Designing an antibody Fv against a PIN domain protein

The surface this antibody covered was largely helical and rich in acidic side chains, with an exposed stretch of loop backbone beside it. It belonged to a PIN domain-containing protein from Ignavibacteria. All structures and effects on binding described here came from computational prediction, and none was measured at the bench.

The target sequence was: MGYLLDSNIIIYASKVENEYVREFIKLNSPFVSFVSVIEVMGFNFPKIEEKEFLEDFFQSAIIHLITNETIKKAVLLKQNKKIALGDSIIAATAIENNLTLVTHNTKDFNWIENLSILDPIKEQ

The starting Fv, our first baseline, was: VH: EVKLEESGGGLVQAGGSMKLSCVASGFTFSDYLMNWVRQSPEKGLEWVAEIFSKRYNYATHYAESVKGRFSISRDDSRSTVYLQMNNLRAEDTGIYYCTRPEGFFRDRDVYWGQGTSVTVSS VL: DIVLTQSPASLAVSPGQRATISCRPSESSRYGRIISINWFQQKPGQPPKLLIYATSRLASGVPARFTGSGSGTDFSLNIHPMEEDDIAMYFCQQSSLYPYTFGGGTKLEIK

Structure prediction before any mutation:
Amino acid sequence: MGYLLDSNIIIYASKVENEYVREFIKLNSPFVSFVSVIEVMGFNFPKIEEKEFLEDFFQSAIIHLITNETIKKAVLLKQNKKIALGDSIIAATAIENNLTLVTHNTKDFNWIENLSILDPIKEQ
Amino acid sequence: EVKLEESGGGLVQAGGSMKLSCVASGFTFSDYLMNWVRQSPEKGLEWVAEIFSKRYNYATHYAESVKGRFSISRDDSRSTVYLQMNNLRAEDTGIYYCTRPEGFFRDRDVYWGQGTSVTVSS
Amino acid sequence: DIVLTQSPASLAVSPGQRATISCRPSESSRYGRIISINWFQQKPGQPPKLLIYATSRLASGVPARFTGSGSGTDFSLNIHPMEEDDIAMYFCQQSSLYPYTFGGGTKLEIK
Repeated sequence: MGYLLDSNIIIYASKVENEYVREFIKLNSPFVSFVSVIEVMGFNFPKIEEKEFLEDFFQSAIIHLITNETIKKAVLLKQNKKIALGDSIIAATAIENNLTLVTHNTKDFNWIENLSILDPIKEQ
Repeated sequence: EVKLEESGGGLVQAGGSMKLSCVASGFTFSDYLMNWVRQSPEKGLEWVAEIFSKRYNYATHYAESVKGRFSISRDDSRSTVYLQMNNLRAEDTGIYYCTRPEGFFRDRDVYWGQGTSVTVSS
Repeated sequence: DIVLTQSPASLAVSPGQRATISCRPSESSRYGRIISINWFQQKPGQPPKLLIYATSRLASGVPARFTGSGSGTDFSLNIHPMEEDDIAMYFCQQSSLYPYTFGGGTKLEIK
């Protein structure tokens, strides 16, 4: 079973307190979208250690690039419901590649048919 | 300061059983996954087993060479990880290290105990 | 399993010179993960000590004369300048994919 990470999950993985997210990544070897590279690395990080982690993470991740099918699916999602551009591309990427989308914001995506969703952040 | 101390090794006959322990200190043990790695002159370093934190229901992974014979477990209240080794074979002979794998940031080191020796006689 | 082929098995280097150790994984990626290499140093009677993680990042307290590099299926550890304190066994490791695997080791000696 294959997984695609939402951008927020990747950010969570870079925080010292969130070892459980890094364990999820180690357990499942997830894919990422090019959108996440931009969204995550586009911020100005105050802690060099977080930036270095994220650089290493993306260097070690297979990154799905946009295709004509990604565009087509993302357009359909945006026509169907109000959804942010990045989210539409990430969801389209997951559907196109038959991947389970890993996200904590399940409400943003759970309306999408043919999209499997997993929330790796379990209540404690 | 992170500290890992293995115990329980020794001499055992082929087909026998042995349980190793590793007591951890210097970090919040319950938040981290833990590994066993062994070393022999012939095979070098071999990863043996891994156990995840409680958040992942203590999920386990094993090297193919030990599946069905070895069982990794942990007791978070005692900050201790265990390796139950059954049906031991000569090729299981080696030094067994308890490790905390790669952390985050400056704690990206892999921490190793000093090892406990296991000798399986035929 | 990802096999790590380490070469040479033994290497003798004069002090002040360059030592180069190669590590070649059998695959460059699997699932969503691209292989990265850790390097360990082990002196007699001691457990291994991490030198390099994430292919090229220096572990805490490790001298800058240790350099890791590579990508795909070709990775290397360089030691320059070689010092007597560097006499040890060196192992590469991948912990990206199960099962985690180590190279066979390289014995580094003074020439």

Numbering ran sequentially along each chain, without an antibody scheme. At the outset, heavy-chain CDR-H2 sat over target Tyr20 and Glu23, and CDR-H3 reached target Val16. Light-chain CDR-L1 lay along target Ser29, Ser60 and Ile62, while CDR-L2 faced target Glu52, Glu55 and Asp56.

The first mutant, light-chain S29V, was predicted to be strongly deleterious. This CDR-L1 serine had only grazed target Ile62, so its contacts did not explain the loss. The mutant could not be placed reliably on the target; perhaps the branched valine disturbed the loop's shape.

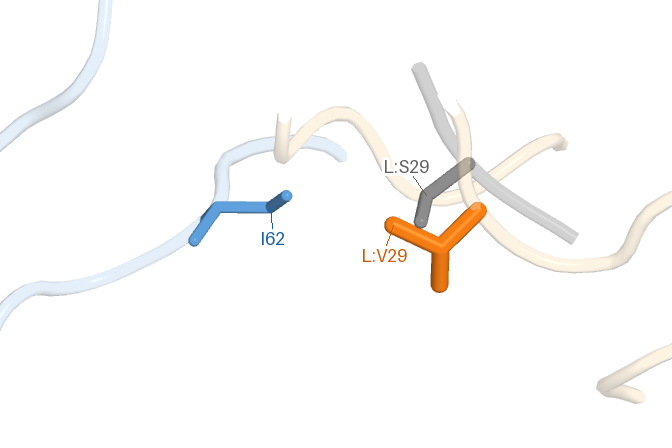
Light-chain S29V is overlaid on the baseline pose near target Ile62, with the old side chain gray, the new one orange and the target blue. The close-ups each come from a single predicted structure, whose polar contacts are dashed; some don't hold up in repeat predictions, and the text doesn't count them.

Heavy-chain Y56R was expected to reduce affinity sharply. In CDR-H2, the tyrosine had rested against target Tyr20, Glu23 and Phe24 and hydrogen-bonded to the Tyr20 backbone. No trustworthy complex emerged with arginine, whose charge may have suited that partly aromatic patch poorly.

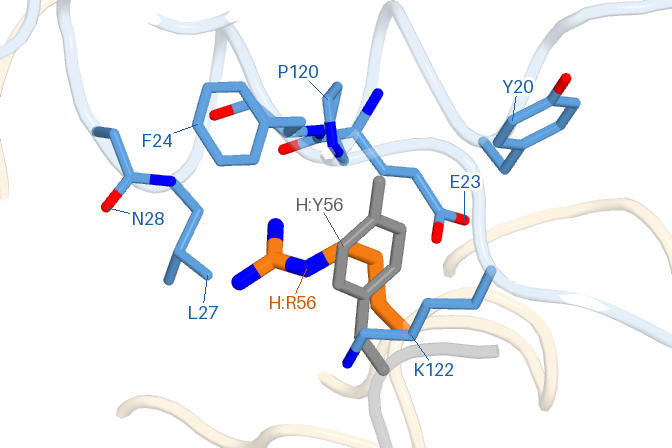
Heavy-chain Y56R is overlaid on the baseline pose near target Tyr20, Glu23 and Phe24.

Heavy-chain S53T with light-chain Y98T was predicted to be deleterious. The CDR-H2 serine had hydrogen-bonded to target Glu23, and the CDR-L3 tyrosine had brushed target Lys26. The mutant's placement was uncertain, and neither mutation could be blamed alone.

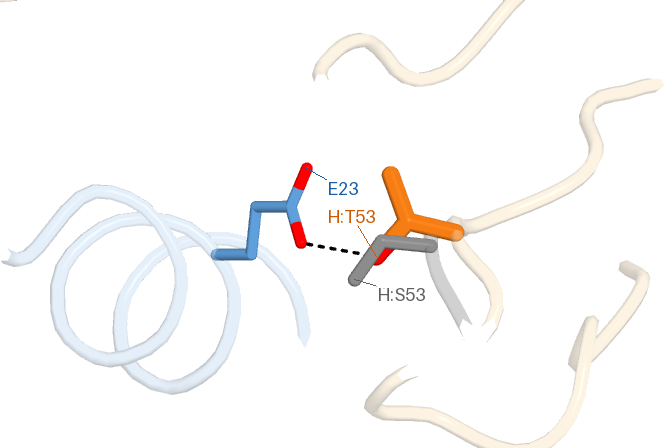
Heavy-chain S53T is shown beside target Glu23.

For heavy-chain Y56I/F105P, the predicted effect was beneficial. Isoleucine kept the packing against target Glu23 and Phe24 but gave up Tyr20. In CDR-H3, phenylalanine had spread across target Ser14, Lys15, Val16, Glu49 and Glu50, whereas proline retained only Val16. Shrinking contacts did not explain a gain, though proline may have stiffened the loop. This mutant became the baseline.

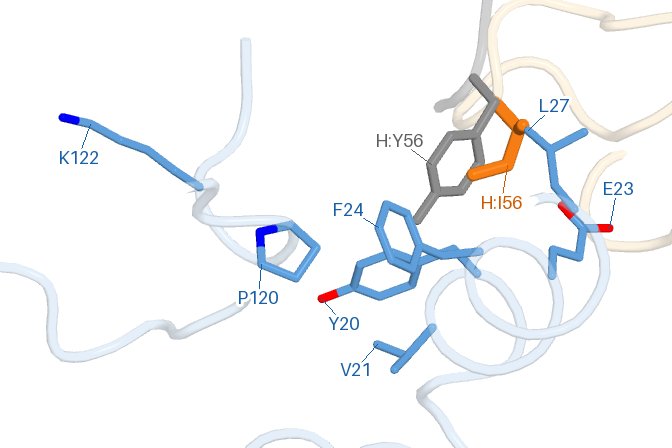
Heavy-chain Y56I is shown with target Tyr20, Glu23, Phe24 and Leu27.

Light-chain Y31S/R33S was predicted to be roughly neutral and was not kept. At position 31, serine skimmed target Ser29, Phe31 and Ile62 just as tyrosine had, while at position 33 the packing against target Ser29 loosened. Neither large side chain seemed essential here, although new heavy-chain contacts with target Tyr20 and Leu27 may have compensated.

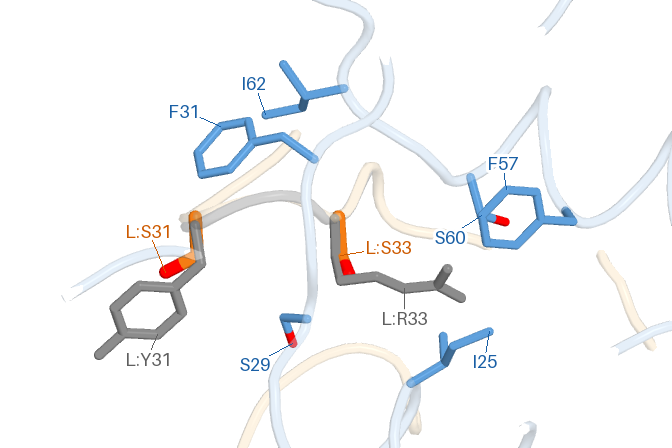
Light-chain Y31S/R33S is shown with target Ser29, Phe31, Ser60 and Ile62.

Light-chain G32I/R57H was expected to reduce affinity greatly. The glycine had made backbone-to-backbone hydrogen bonds with target Ser29 and Ile62, and the arginine had formed salt bridges with target Glu52, Glu55 and Asp56. The mutant had no dependable pose, and disrupting either site could have been responsible.

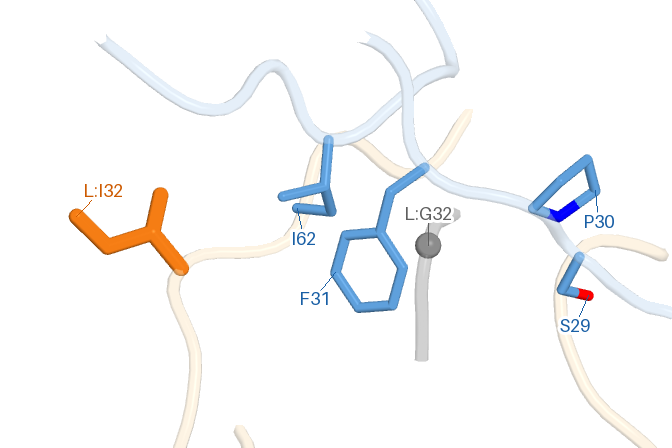
Light-chain G32I is overlaid on the baseline pose near target Ser29, Pro30, Phe31 and Ile62.

Next came heavy-chain D31N/I56Y, predicted to be strongly deleterious. Position 31 in CDR-H1 stayed at the fringe of target Glu19 and Glu23. The restored tyrosine did not recover its original contacts: it lay against target Phe24 and Leu27 and hydrogen-bonded to Asn28, losing isoleucine's packing with Glu23. That shift may have mattered, but the two mutations were not separated.

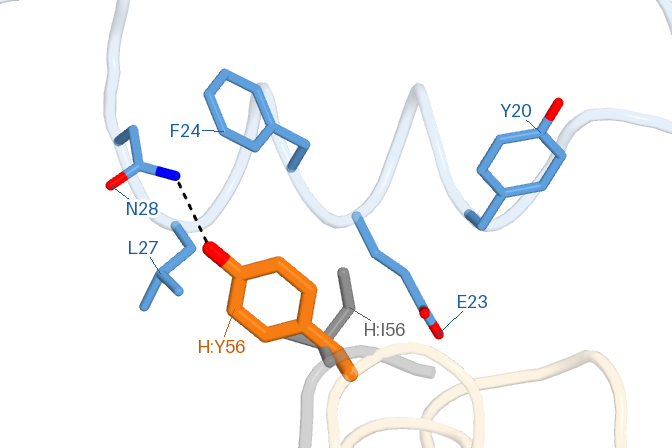
Heavy-chain I56Y is shown with target Glu23, Phe24, Leu27 and Asn28.

Light-chain Y31R/R57K was expected to reduce affinity substantially. The new arginine made firmer contact with target Ser29 than tyrosine had. Lysine, however, bridged only to target Asp56, losing Glu52 and Glu55. Its single amino group probably could not span the acids as arginine's broad guanidinium had, though the other mutation may have contributed.

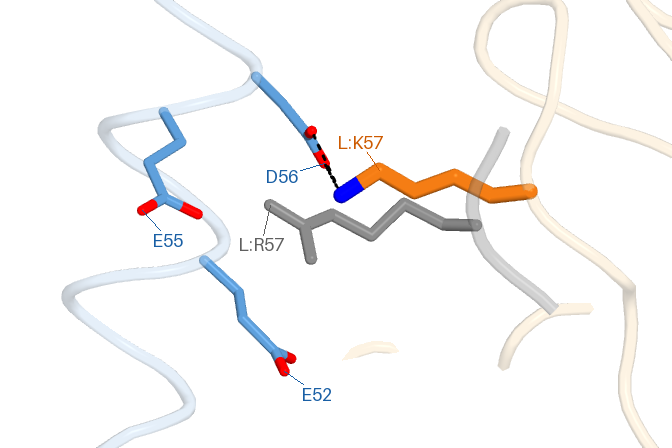
Light-chain R57K is shown with target Glu52, Glu55 and Asp56.

The pairing of heavy-chain Y32N with light-chain G32F was predicted to be deleterious. Asparagine in CDR-H1 largely lost the tyrosine's contact with target Glu19. Phenylalanine leaned on target Phe31, but the glycine's backbone bonds to target Ser29 and Ile62 disappeared. The aromatic contact apparently did not cover these losses.

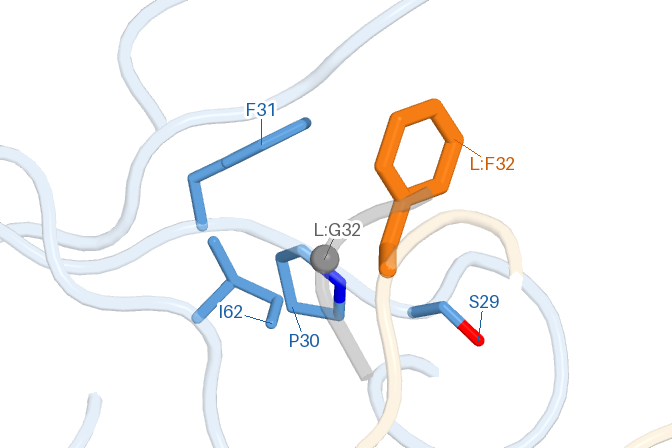
Light-chain G32F is shown with target Ser29, Pro30, Phe31 and Ile62.

On its own, light-chain R57Y was expected to reduce affinity steeply. Tyrosine hardly reached target Glu52, Glu55, Asp56 and Gln59, and the salt bridges were gone. This single mutation suggested that the acidic patch depended on a positively charged partner.

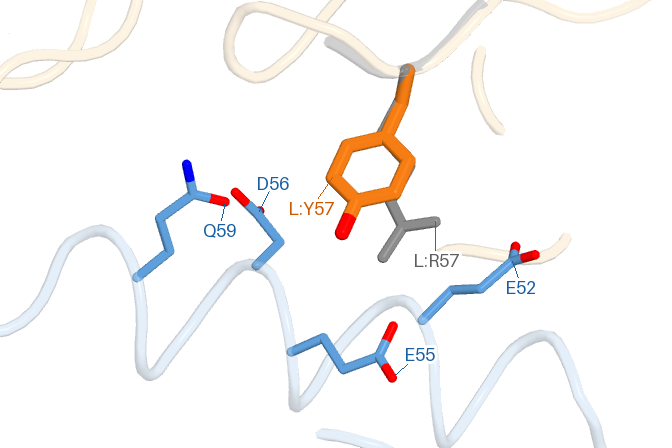
Light-chain R57Y is shown with target Glu52, Glu55, Asp56 and Gln59.

Light-chain R57D was predicted to be deleterious. It removed the same salt bridges and set a negative charge near target Asp56. Why charge reversal cost less than tyrosine was unclear, though CDR-H3 contacts also changed, including a new backbone hydrogen bond from heavy-chain Gly103 to target Glu19.

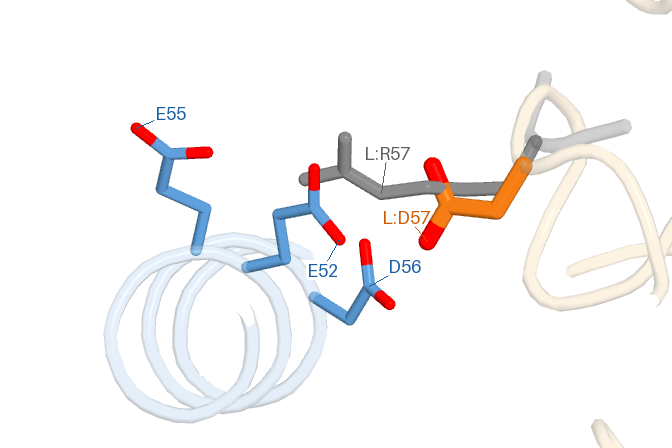
Light-chain R57D is shown with target Glu52, Glu55 and Asp56.

With light-chain G32L/R33V, the predicted effect was severely deleterious. The glycine had bonded to the backbone of target Ser29 and Ile62, with the arginine resting against Ser29. No credible binding arrangement was found for the mutant, possibly because leucine obstructed that close backbone approach.

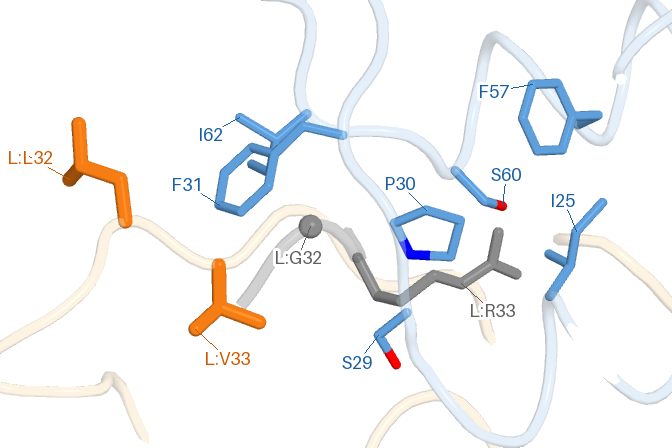
Light-chain G32L/R33V is overlaid on the baseline pose near target Ser29, Phe31, Ser60 and Ile62.

Heavy-chain F52Y/R106K was expected to enhance affinity. The CDR-H2 ring moved from target Glu23 and Leu27 to Glu19 and Glu23, while the CDR-H3 lysine lost arginine's faint contact with target Glu49. Heavy-chain Ser53 and Arg55 now engaged target Glu19, and CDR-H1 let go of contacts with target Glu19, Glu23 and Lys26. The gain may have come from this resettling, though neither mutation was isolated. Both were carried forward.

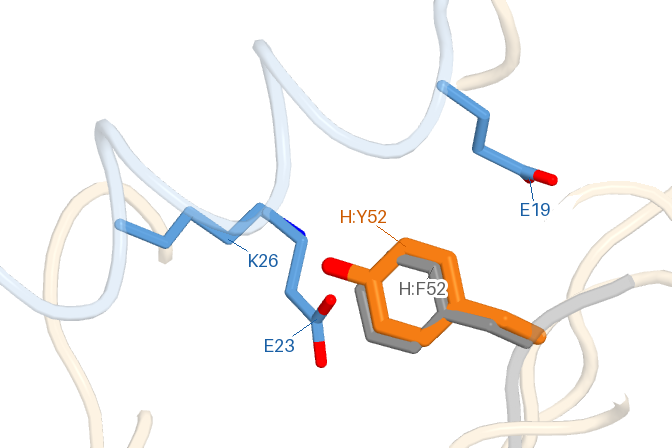
Heavy-chain F52Y is shown near target Glu19, Glu23 and Lys26, with the old binder overlaid on the new pose.

Light-chain I34K was predicted to be beneficial and joined the baseline. Like isoleucine, lysine bonded through its backbone to target Ser60 and lay against Ser60 and Ile62, but it lost Ala61. Some heavy-chain CDR-H3 packing also fell away, so the contacts left the improvement unexplained.

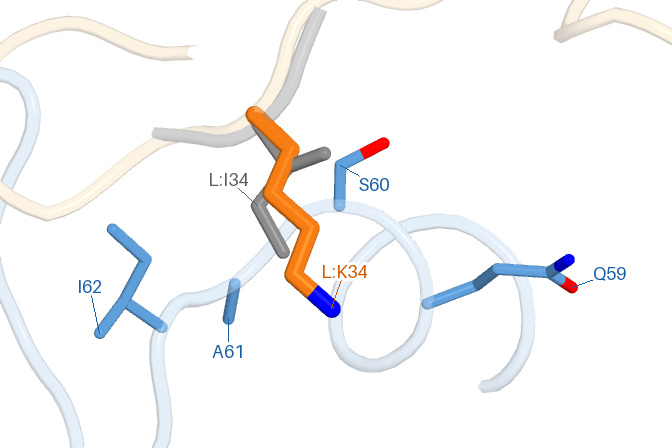
Light-chain I34K is shown with target Gln59, Ser60, Ala61 and Ile62.

Heavy-chain Y52F/R55I was expected to reduce affinity. Phenylalanine preserved the ring's contacts with target Glu19 and Glu23. Isoleucine, however, lost arginine's salt bridge to target Glu19 and its packing against Glu17, making that mutation the likelier, though unproven, cause.

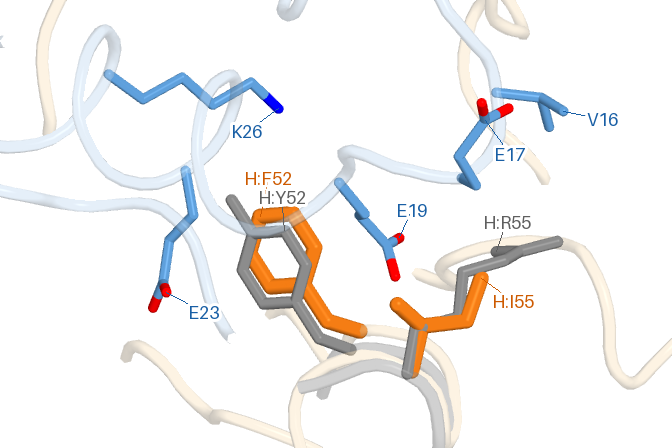
Heavy-chain Y52F/R55I is shown with target Val16, Glu17, Glu19 and Glu23.

Light-chain G32N was predicted to be strongly deleterious. Asparagine touched target Phe31 but forfeited the backbone bonds to Ser29 and Ile62. Neighbouring CDR-L1 contacts went too, as did the salt bridge from heavy-chain Glu50 to target Lys26. Since this polar substitution acted alone, it suggested that the loop needed glycine's small size or backbone freedom.

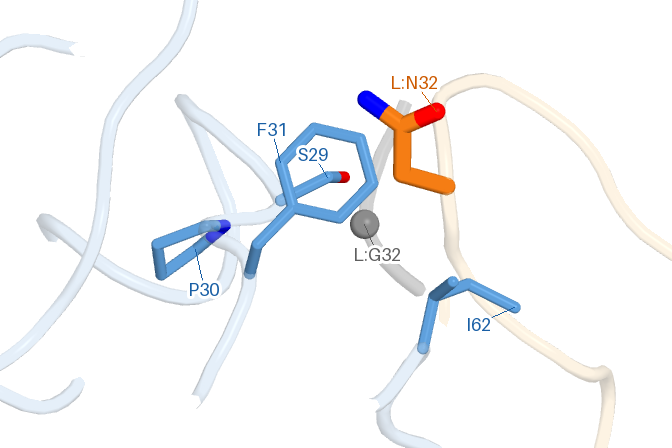
Light-chain G32N is shown with target Ser29, Pro30, Phe31 and Ile62.

The best design overall combined heavy-chain F52Y/Y56I/F105P/R106K with light-chain I34K. Together these were expected to enhance affinity greatly over the start, and the interface was modelled with confidence.

Its sequence was: VH: EVKLEESGGGLVQAGGSMKLSCVASGFTFSDYLMNWVRQSPEKGLEWVAEIYSKRINYATHYAESVKGRFSISRDDSRSTVYLQMNNLRAEDTGIYYCTRPEGFPKDRDVYWGQGTSVTVSS VL: DIVLTQSPASLAVSPGQRATISCRPSESSRYGRKISINWFQQKPGQPPKLLIYATSRLASGVPARFTGSGSGTDFSLNIHPMEEDDIAMYFCQQSSLYPYTFGGGTKLEIK

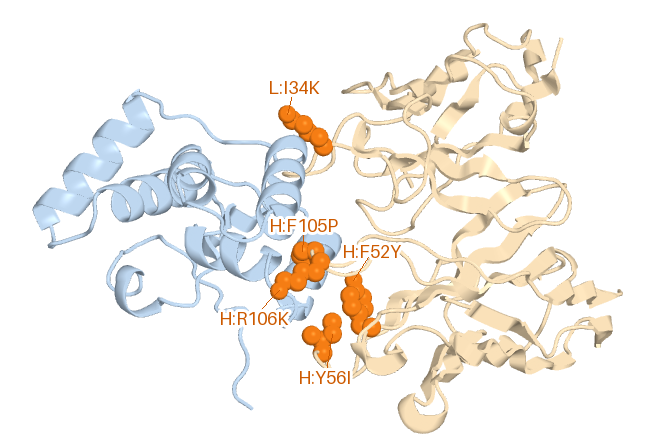
The final complex shows the target in pale blue and the binder in pale orange, with side chains changed from the start as orange spheres.

So what did this target want? Most clearly, the predictions favored two light-chain anchors: Gly32, pairing with the backbone of target Ser29 and Ile62, and Arg57, spanning target Glu52, Glu55 and Asp56. Single mutations also supported light-chain Ser29 over valine and Lys34 over isoleucine, for reasons the contacts did not reveal.

On the heavy chain, where most evidence came from paired mutations, the predictions favored Tyr52, Ser53 and Arg55 offering packing, a hydrogen bond and positive charge to target Glu19. They also favored aliphatic Ile56 beside them, and Pro105 with Lys106 in CDR-H3, although that lysine ended up close to the like charge of target Lys47. The changes to avoid were arginine at heavy-chain position 56, an added side chain at light-chain position 32, and replacement of light-chain Arg57, probably even by lysine.